# Reading a Mixed Interface: Edits to a Minibinder on a PRC-Barrel Domain Protein

The target is a PRC-barrel domain-containing protein from Alphaproteobacteria, and the site studied here poses a mixed chemical problem. Greasy side chains lie beside charged ones of both signs, and a strand offers backbone groups that want hydrogen-bonding partners. A binder must cover the first, match the second and pair with the third. Complexes and rankings alike are computed by a structure prediction model; no experiment has tested them.

Target sequence: MRSVREVTGYYVHAKDGNIGHLEEFVVDTDAWVIRYVAIDTVNWWPGKQVIISPTALTGVSWGKRTVDVDLTRDQVQGVPEYRPGQMVDRAYEASYHDYYGYPYYWK

Starting binder, 78 residues: QKLLSFDELVKIIGDEDKIEYLLNFLLNYWMERFFGENSYEPDLEDAKKLKKKSKNKKFKEILQKIIDNFEKEIKKLQ

Modelled complex:
Amino acid sequence: MRSVREVTGYYVHAKDGNIGHLEEFVVDTDAWVIRYVAIDTVNWWPGKQVIISPTALTGVSWGKRTVDVDLTRDQVQGVPEYRPGQMVDRAYEASYHDYYGYPYYWK
Amino acid sequence: QKLLSFDELVKIIGDEDKIEYLLNFLLNYWMERFFGENSYEPDLEDAKKLKKKSKNKKFKEILQKIIDNFEKEIKKLQ
């Protein structure tokens, strides 16, 4: 069984390069599921924090301590603005899912 | 619907180890979806034993919801 302490700090690789490391999990407290992972982008896009839907996750390398996402750096930078410490609300979620063409999980 | 980070959840429950356990369980539930090729199954019996032993009512309530969700998902796979 893998732990969140183990995977926290894994490098996150977009199709065209690293975008940071896995920092946090965002949990739905009604359904009790993980809805997003938060990425610290300090080494690529300083001063930003990005959330990634599990829909974009395509693989993990336990030996390399990396997680792959099916996104380019440009796609990540084009996401609707997310501010550290801001609550992820339904309006932001809708904009996020619309941007990537993901279905709404709340329908 | 309220989306909370790990740190925010710790503030609500007041017990970091319990929140870490919950997140580990959620991670292993979605392991295939997050990490692709992991075949971990949730240890529902361990979760049920921990629920029985815990005196934290809020933790027990949350853990029961998680157990119910996992049992529903296992039925779909069968």

On the target, V4, V7, F25, V27, W32, I34 and V60 supply nonpolar surface, R5, R35 and R90 positive charge, and E24, D28 and E93 negative charge. The starting binder pairs its first strand with the backbone at target V27 and T29. Its long second helix lays L23, L26, L27, F34 and F35 over the nonpolar patches, while binder E16 and E20 form salt bridges with target R5. Each mutant below is compared with the reference, the best design up to that point.

## L3N + N38D

L3N falls on the binder's first strand and N38D in a loop. The mutant ranks level with the reference, which is kept. Binder L3 rests against target D28, R35, V88 and E93; N3 touches V26 instead and hydrogen-bonds to the backbone of V88. That new bond may offset the lost nonpolar contact. N38 has only marginal contact with the target, and D38 has none that lasts. Binder Q1 also loses its contact with target D28.

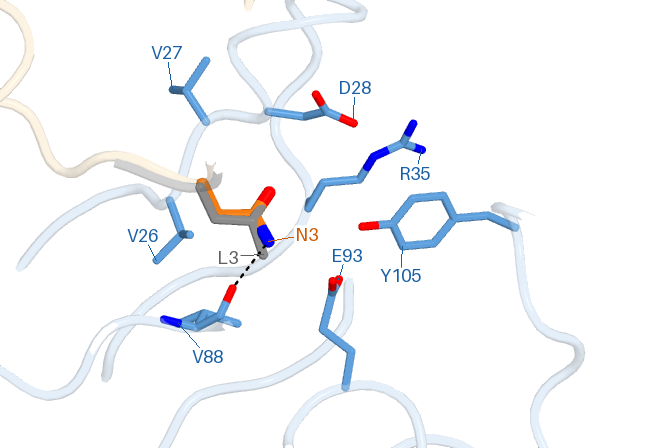
L3N with target V26, V27, D28, R35, V88, E93 and Y105; old side chain gray, new one orange, target residues blue. Only one of the repeated predictions is pictured each time, with dashes for its possible hydrogen bonds; the discussion ignores those that don't recur across predictions.

## D7E + D17E + N24H

Two edits lengthen acids on helices 1 and 2, and the third places histidine on helix 2. This combination is expected to reduce affinity, so the reference stays. Binder D7 and E7 both put negative charge near target E24, and position 17 has no lasting contact either way. The visible change is at position 24: N24 touches target S3 and hydrogen-bonds to the backbone of V4, whereas H24 only rests against M1. Losing that bond probably contributes, though the edits were not separated.

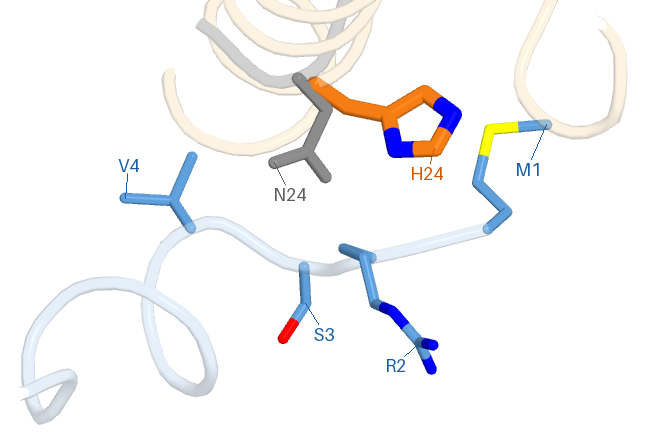
N24H with target M1, R2, S3 and V4.

## L27Q + R33M

Both edits lie on helix 2. They are predicted to impair binding severely, and the reference is unchanged. Binder L27 is in the thick of the interface, against target R2, S3, V4, V7 and F25, while R33 has no lasting contact. The model cannot place this mutant dependably, so its new contacts cannot be read. A polar glutamine is likely a poor substitute for leucine among such nonpolar neighbors.

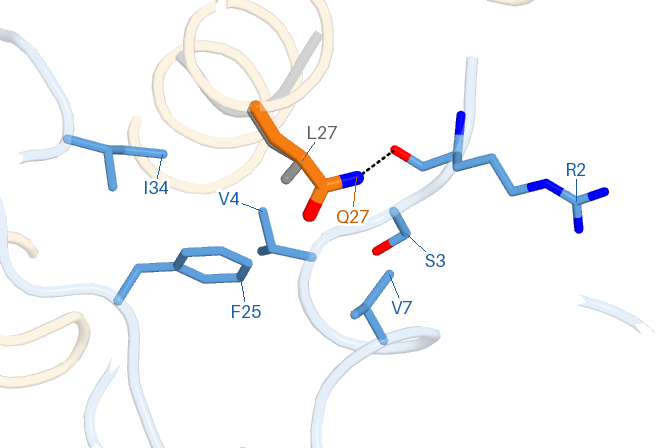
L27Q with target R2, S3, V4, V7, F25 and I34.

## S5T + F6V + F35T

These edits touch strand 1, the start of helix 1 and the end of helix 2. The mutant ranks lower, and the reference stands. T5 keeps the contact S5 makes with target E24. V6 improves on the marginal contact of F6, resting against E24 and adding a backbone hydrogen bond to it. F35, however, covers target V60, and T35 loses that contact. The smaller, more polar threonine may leave this nonpolar spot uncovered, at a cost the gains near E24 do not repay.

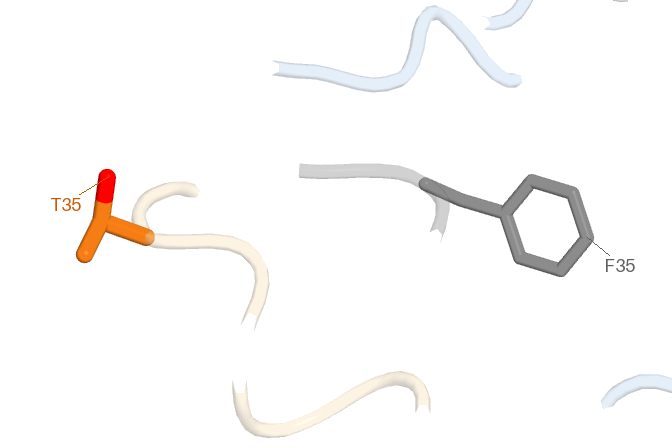
F35T, with the old binder laid onto the new pose; no target residue is close enough to be drawn.

## N24K + F34Y

Both edits are on helix 2, and together they are predicted to be damaging; neither is carried forward. Binder Y34 holds the same contact with target P54 as F34 did. K24 still touches target S3 and adds M1, but gives up the hydrogen bond N24 makes to the backbone of V4. The extra contact seems not to make up for that bond.

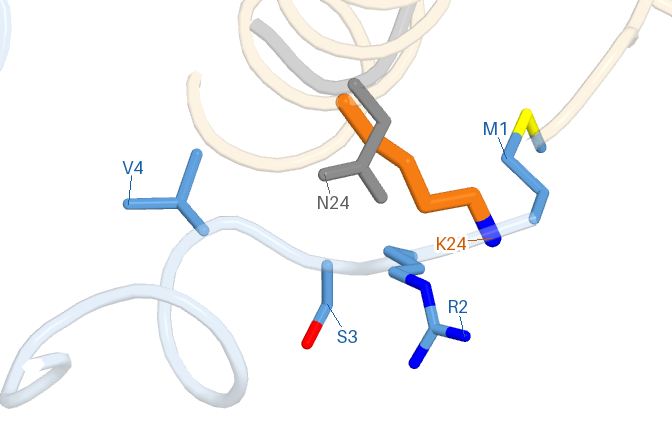
N24K with target M1, R2, S3 and V4.

## K2H + L9F + R33N + N69I

The edits span the N-terminal loop and helices 1, 2 and 4. The mutant ranks below the reference, which remains in place. H2 keeps both of K2's backbone hydrogen bonds with target T29, and F9 keeps L9's contacts with V27 and W32 while adding T29. At position 69, N69 hydrogen-bonds to the backbone of target A31; I69 rests against W32 instead. Isoleucine's side chain cannot hydrogen-bond, a plausible part of the loss. Position 33 touches nothing lasting in either form.

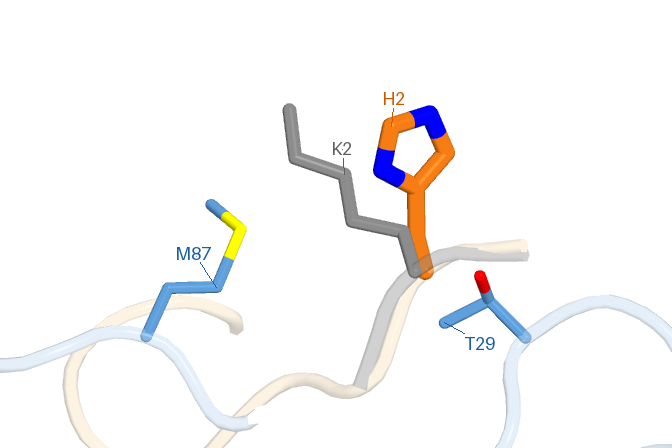
K2H with target T29 and M87.

## Q1W + E20W + L23V + Y40E

Here the edits reach the N-terminus, two helix 2 positions and helix 3. A large predicted loss follows, and the reference is retained. Binder Q1 hydrogen-bonds to target D28 and R90, E20 forms a salt bridge with R5, L23 covers V4, and Y40 hydrogen-bonds to the backbone of M1. No reliable pose shows what replaces them. Tryptophan cannot supply the negative charge that E20 offers to R5, which may be one cause among several.

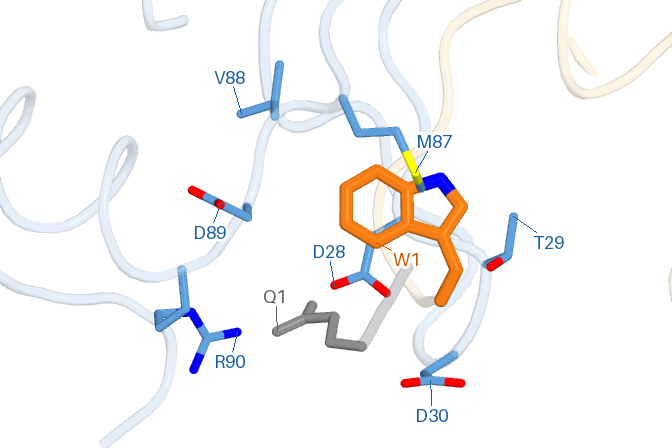
Q1W, with the variant laid onto the earlier design's pose, and target D28, T29, D30, M87, V88, D89 and R90.

## L3H + N24E + R33I + N69Y

One edit is on strand 1, two are on helix 2 and one is on helix 4. The combination is expected to reduce affinity sharply, leaving the reference as it was. Again the complex cannot be placed with confidence. What is at stake is clear from the old contacts: binder L3 against target D28, R35, V88 and E93, and the hydrogen bonds of N24 and N69 to the backbones of V4 and A31. Which edit does the harm cannot be told.

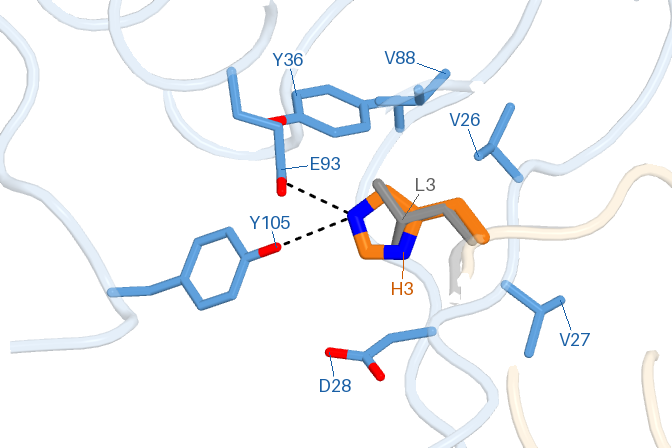
L3H with target V26, V27, D28, Y36, V88, E93 and Y105.

## S5T + F6A

These neighbors join strand 1 to helix 1, close to target E24. The pair is predicted to improve binding, and both edits enter the reference. T5 rests against target E24 as S5 did, and A6 has the same marginal contact with E24 and F25 as F6. Binder D7 gains a backbone hydrogen bond to E24, while E16 loses its salt bridge with R5. A large aromatic ring that found little to touch may simply be dispensable here.

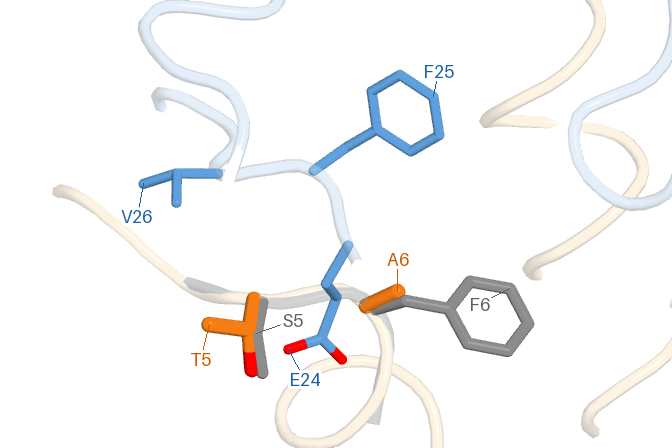
S5T and F6A with target E24, F25 and V26.

## L4M + T5G + L23W + N28D

Two edits alter strand 1 and two alter helix 2. The mutant ranks far lower, so T5 and its neighbors stay. M4 preserves L4's pairing with target V27 and contact with T29, and D28 preserves N28's hydrogen bond to the backbone of R2. W23 even adds target F25 and V27 to V4. On the other side, G5 has only marginal contact with E24, binder D7 loses its backbone bond there, and L9 leaves V27. Glycine's missing side chain may matter, but the contacts do not explain so large a drop.

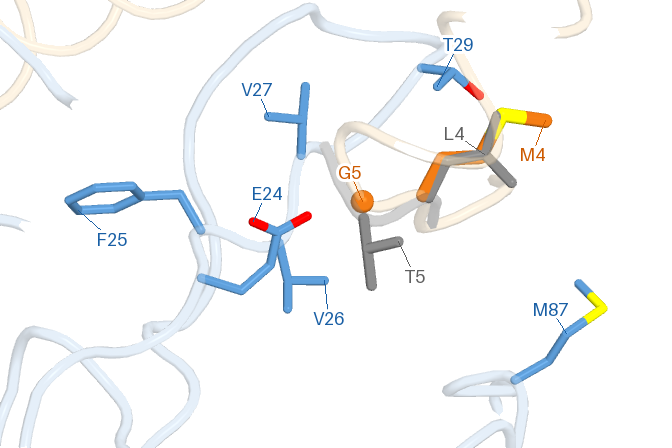
L4M and T5G with target E24, F25, V26, V27, T29 and M87.

## D7L + L23Q + F35Q

One edit is on helix 1 and two are on helix 2. Together they are predicted to be severely damaging, and none is kept. In the reference, binder F35 now covers target L57, T58 and G59; Q35 has no lasting contact, although binder F34 takes over all three residues. L7 loses D7's backbone hydrogen bond to E24, while Q23 still touches V4. Polar glutamine is probably ill suited to the nonpolar surface that F35 covers.

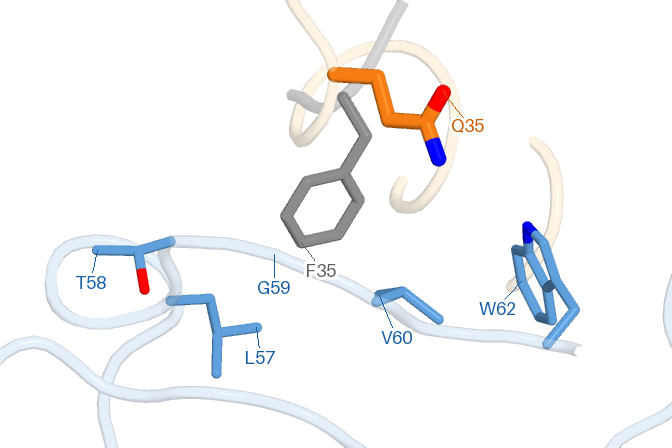
F35Q with target L57, T58, G59, V60 and W62.

## K2N + A6K + W30M + F59Q

These edits are spread over the N-terminal loop and helices 1, 2 and 4. The set is predicted to be advantageous, and all four join the reference. N2 retains both backbone hydrogen bonds with target T29. K6 makes a backbone hydrogen bond to E24, and its positive charge plausibly suits that acid. M30 keeps W30's contacts with I34, P54 and L57, giving up only V37. Position 59 has no lasting contact before or after, so its share is unknown.

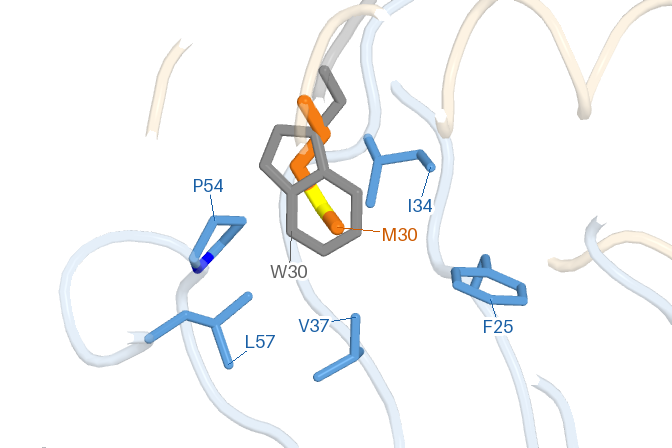
W30M with target F25, I34, V37, P54 and L57.

## D7K + N24D + P42E

The edits fall on helices 1, 2 and 3. A predicted gain results, and all three are carried forward. K7 replaces a negative charge near target E24 with a positive one and makes a backbone hydrogen bond to that residue; relieving the repulsion is a likely benefit. D24 keeps the contact with S3 and the hydrogen bond to the backbone of V4, losing only M1. Position 42 has no lasting contact in either form. Binder K6 now also pairs, backbone to backbone, with target F25.

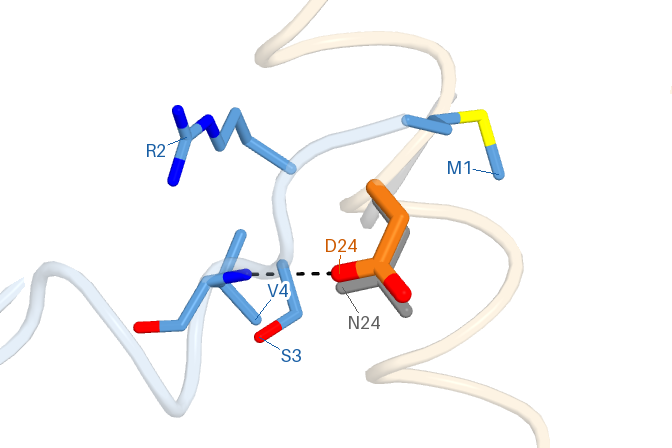
N24D with target M1, R2, S3 and V4.

## N2R + F35V + I62T + N69Y

This group changes the N-terminal loop, helix 2 and two helix 4 positions. Binding is predicted to be strongly impaired, and the reference holds. R2 looks impressive: it keeps the backbone bonds with target T29 and adds salt bridges with D28 and E93 and a hydrogen bond to Y105, though it also sits near the like-charged R90. Meanwhile V35 gives up T58 and V60, and Y69 loses N69's hydrogen bonds to the backbones of A31 and W32. T62 gains a bond to the A31 backbone. The smaller valine may cover too little, but no single edit can be blamed.

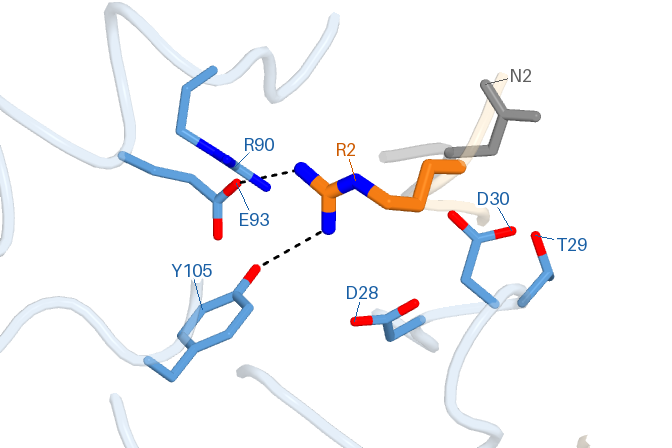
N2R with target D28, T29, D30, R90, E93 and Y105.

## K7N + L27F + F35L + D43L

The edits lie on helices 1, 2 and 3. The mutant ranks lower than the reference, which is unchanged. Several contacts grow: N7 keeps the backbone bond to target E24 and adds a second hydrogen bond, F27 reaches F25 and W62 while leaving S3, and L43 rests against M1. L35, however, no longer touches V60, and binder E20 leaves V4. Losing lysine's positive charge beside E24 may count against the mutant, but the contacts leave the result largely unexplained.

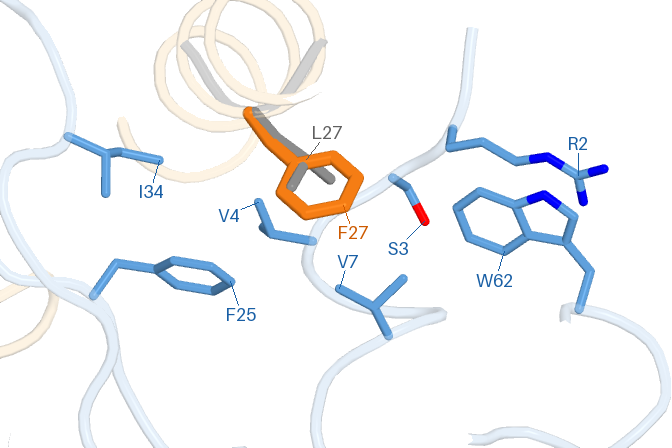
L27F with target R2, S3, V4, V7, F25, I34 and W62.

## T5G + Y21W + D24H + F35M

One edit is on strand 1 and three are on helix 2. They are expected to reduce affinity, and the reference is kept. G5 has only marginal contact with target E24, W21 loses Y21's contact with M1, and M35 gives up T58 and V60. H24 trades S3 and the hydrogen bond to the V4 backbone for M1, the same exchange histidine made from N24. Several modest losses may add up here.

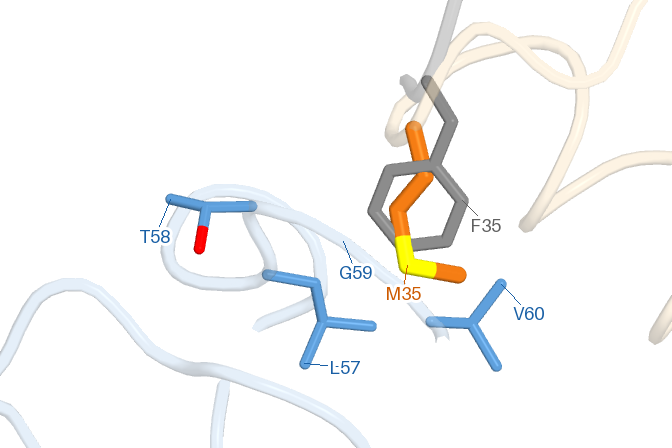
F35M with target L57, T58, G59 and V60.

## The resulting design

The best design overall is the D7K + N24D + P42E mutant, with the edits it inherited. Relative to the start it carries K2N, S5T, F6K, D7K, N24D, W30M, P42E and F59Q, and it ranks far higher. Its interface is modelled with confidence, including salt bridges from binder D17 and E20 to target R5.

Final binder sequence: QNLLTKKELVKIIGDEDKIEYLLDFLLNYMMERFFGENSYEEDLEDAKKLKKKSKNKKQKEILQKIIDNFEKEIKKLQ

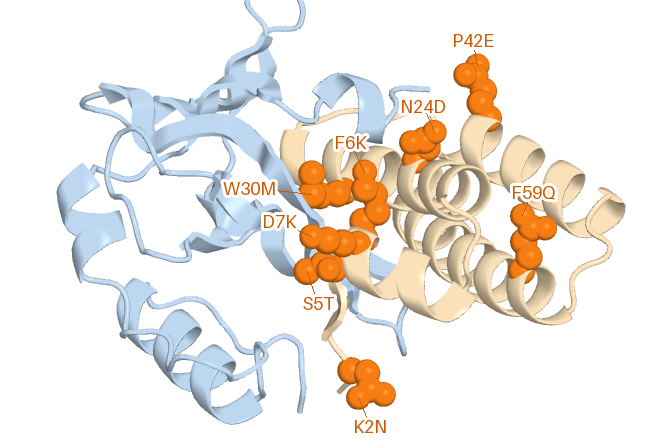
The whole final complex, target pale blue and binder pale orange, with side chains that differ from the start as orange spheres.

## What this target wants from a binder

The predictions favor a first strand whose backbone pairs with target V27 and T29. Asparagine serves well at position 2; histidine and arginine keep the same backbone bonds but appear only in lower-ranked mixtures. Threonine suits position 5, and glycine there falls in both mutants that carry it.

Beside target E24, lysine at positions 6 and 7 is favored. At position 7, glutamate, leucine and asparagine all occur in losing combinations, so positive charge looks like the safer choice.

Helix 2 needs a nonpolar face: leucine at 23 and 27, methionine at 30 and phenylalanine at 35. Threonine, glutamine, valine, leucine and methionine at 35 all come with losses, always alongside other edits. An acid at position 20 suits target R5. Position 24 wants a short side chain that hydrogen-bonds to the backbone of V4, as asparagine and aspartate do; histidine, lysine and glutamate all accompany losses. Asparagine at 69 plays a similar part at A31, and isoleucine and tyrosine fare poorly there.

Above all, avoid judging an edit by its new contacts alone. Arginine at position 2 gains salt bridges within a mutant that ranks far lower. Because most edits were tried in groups, these preferences are best tested one position at a time.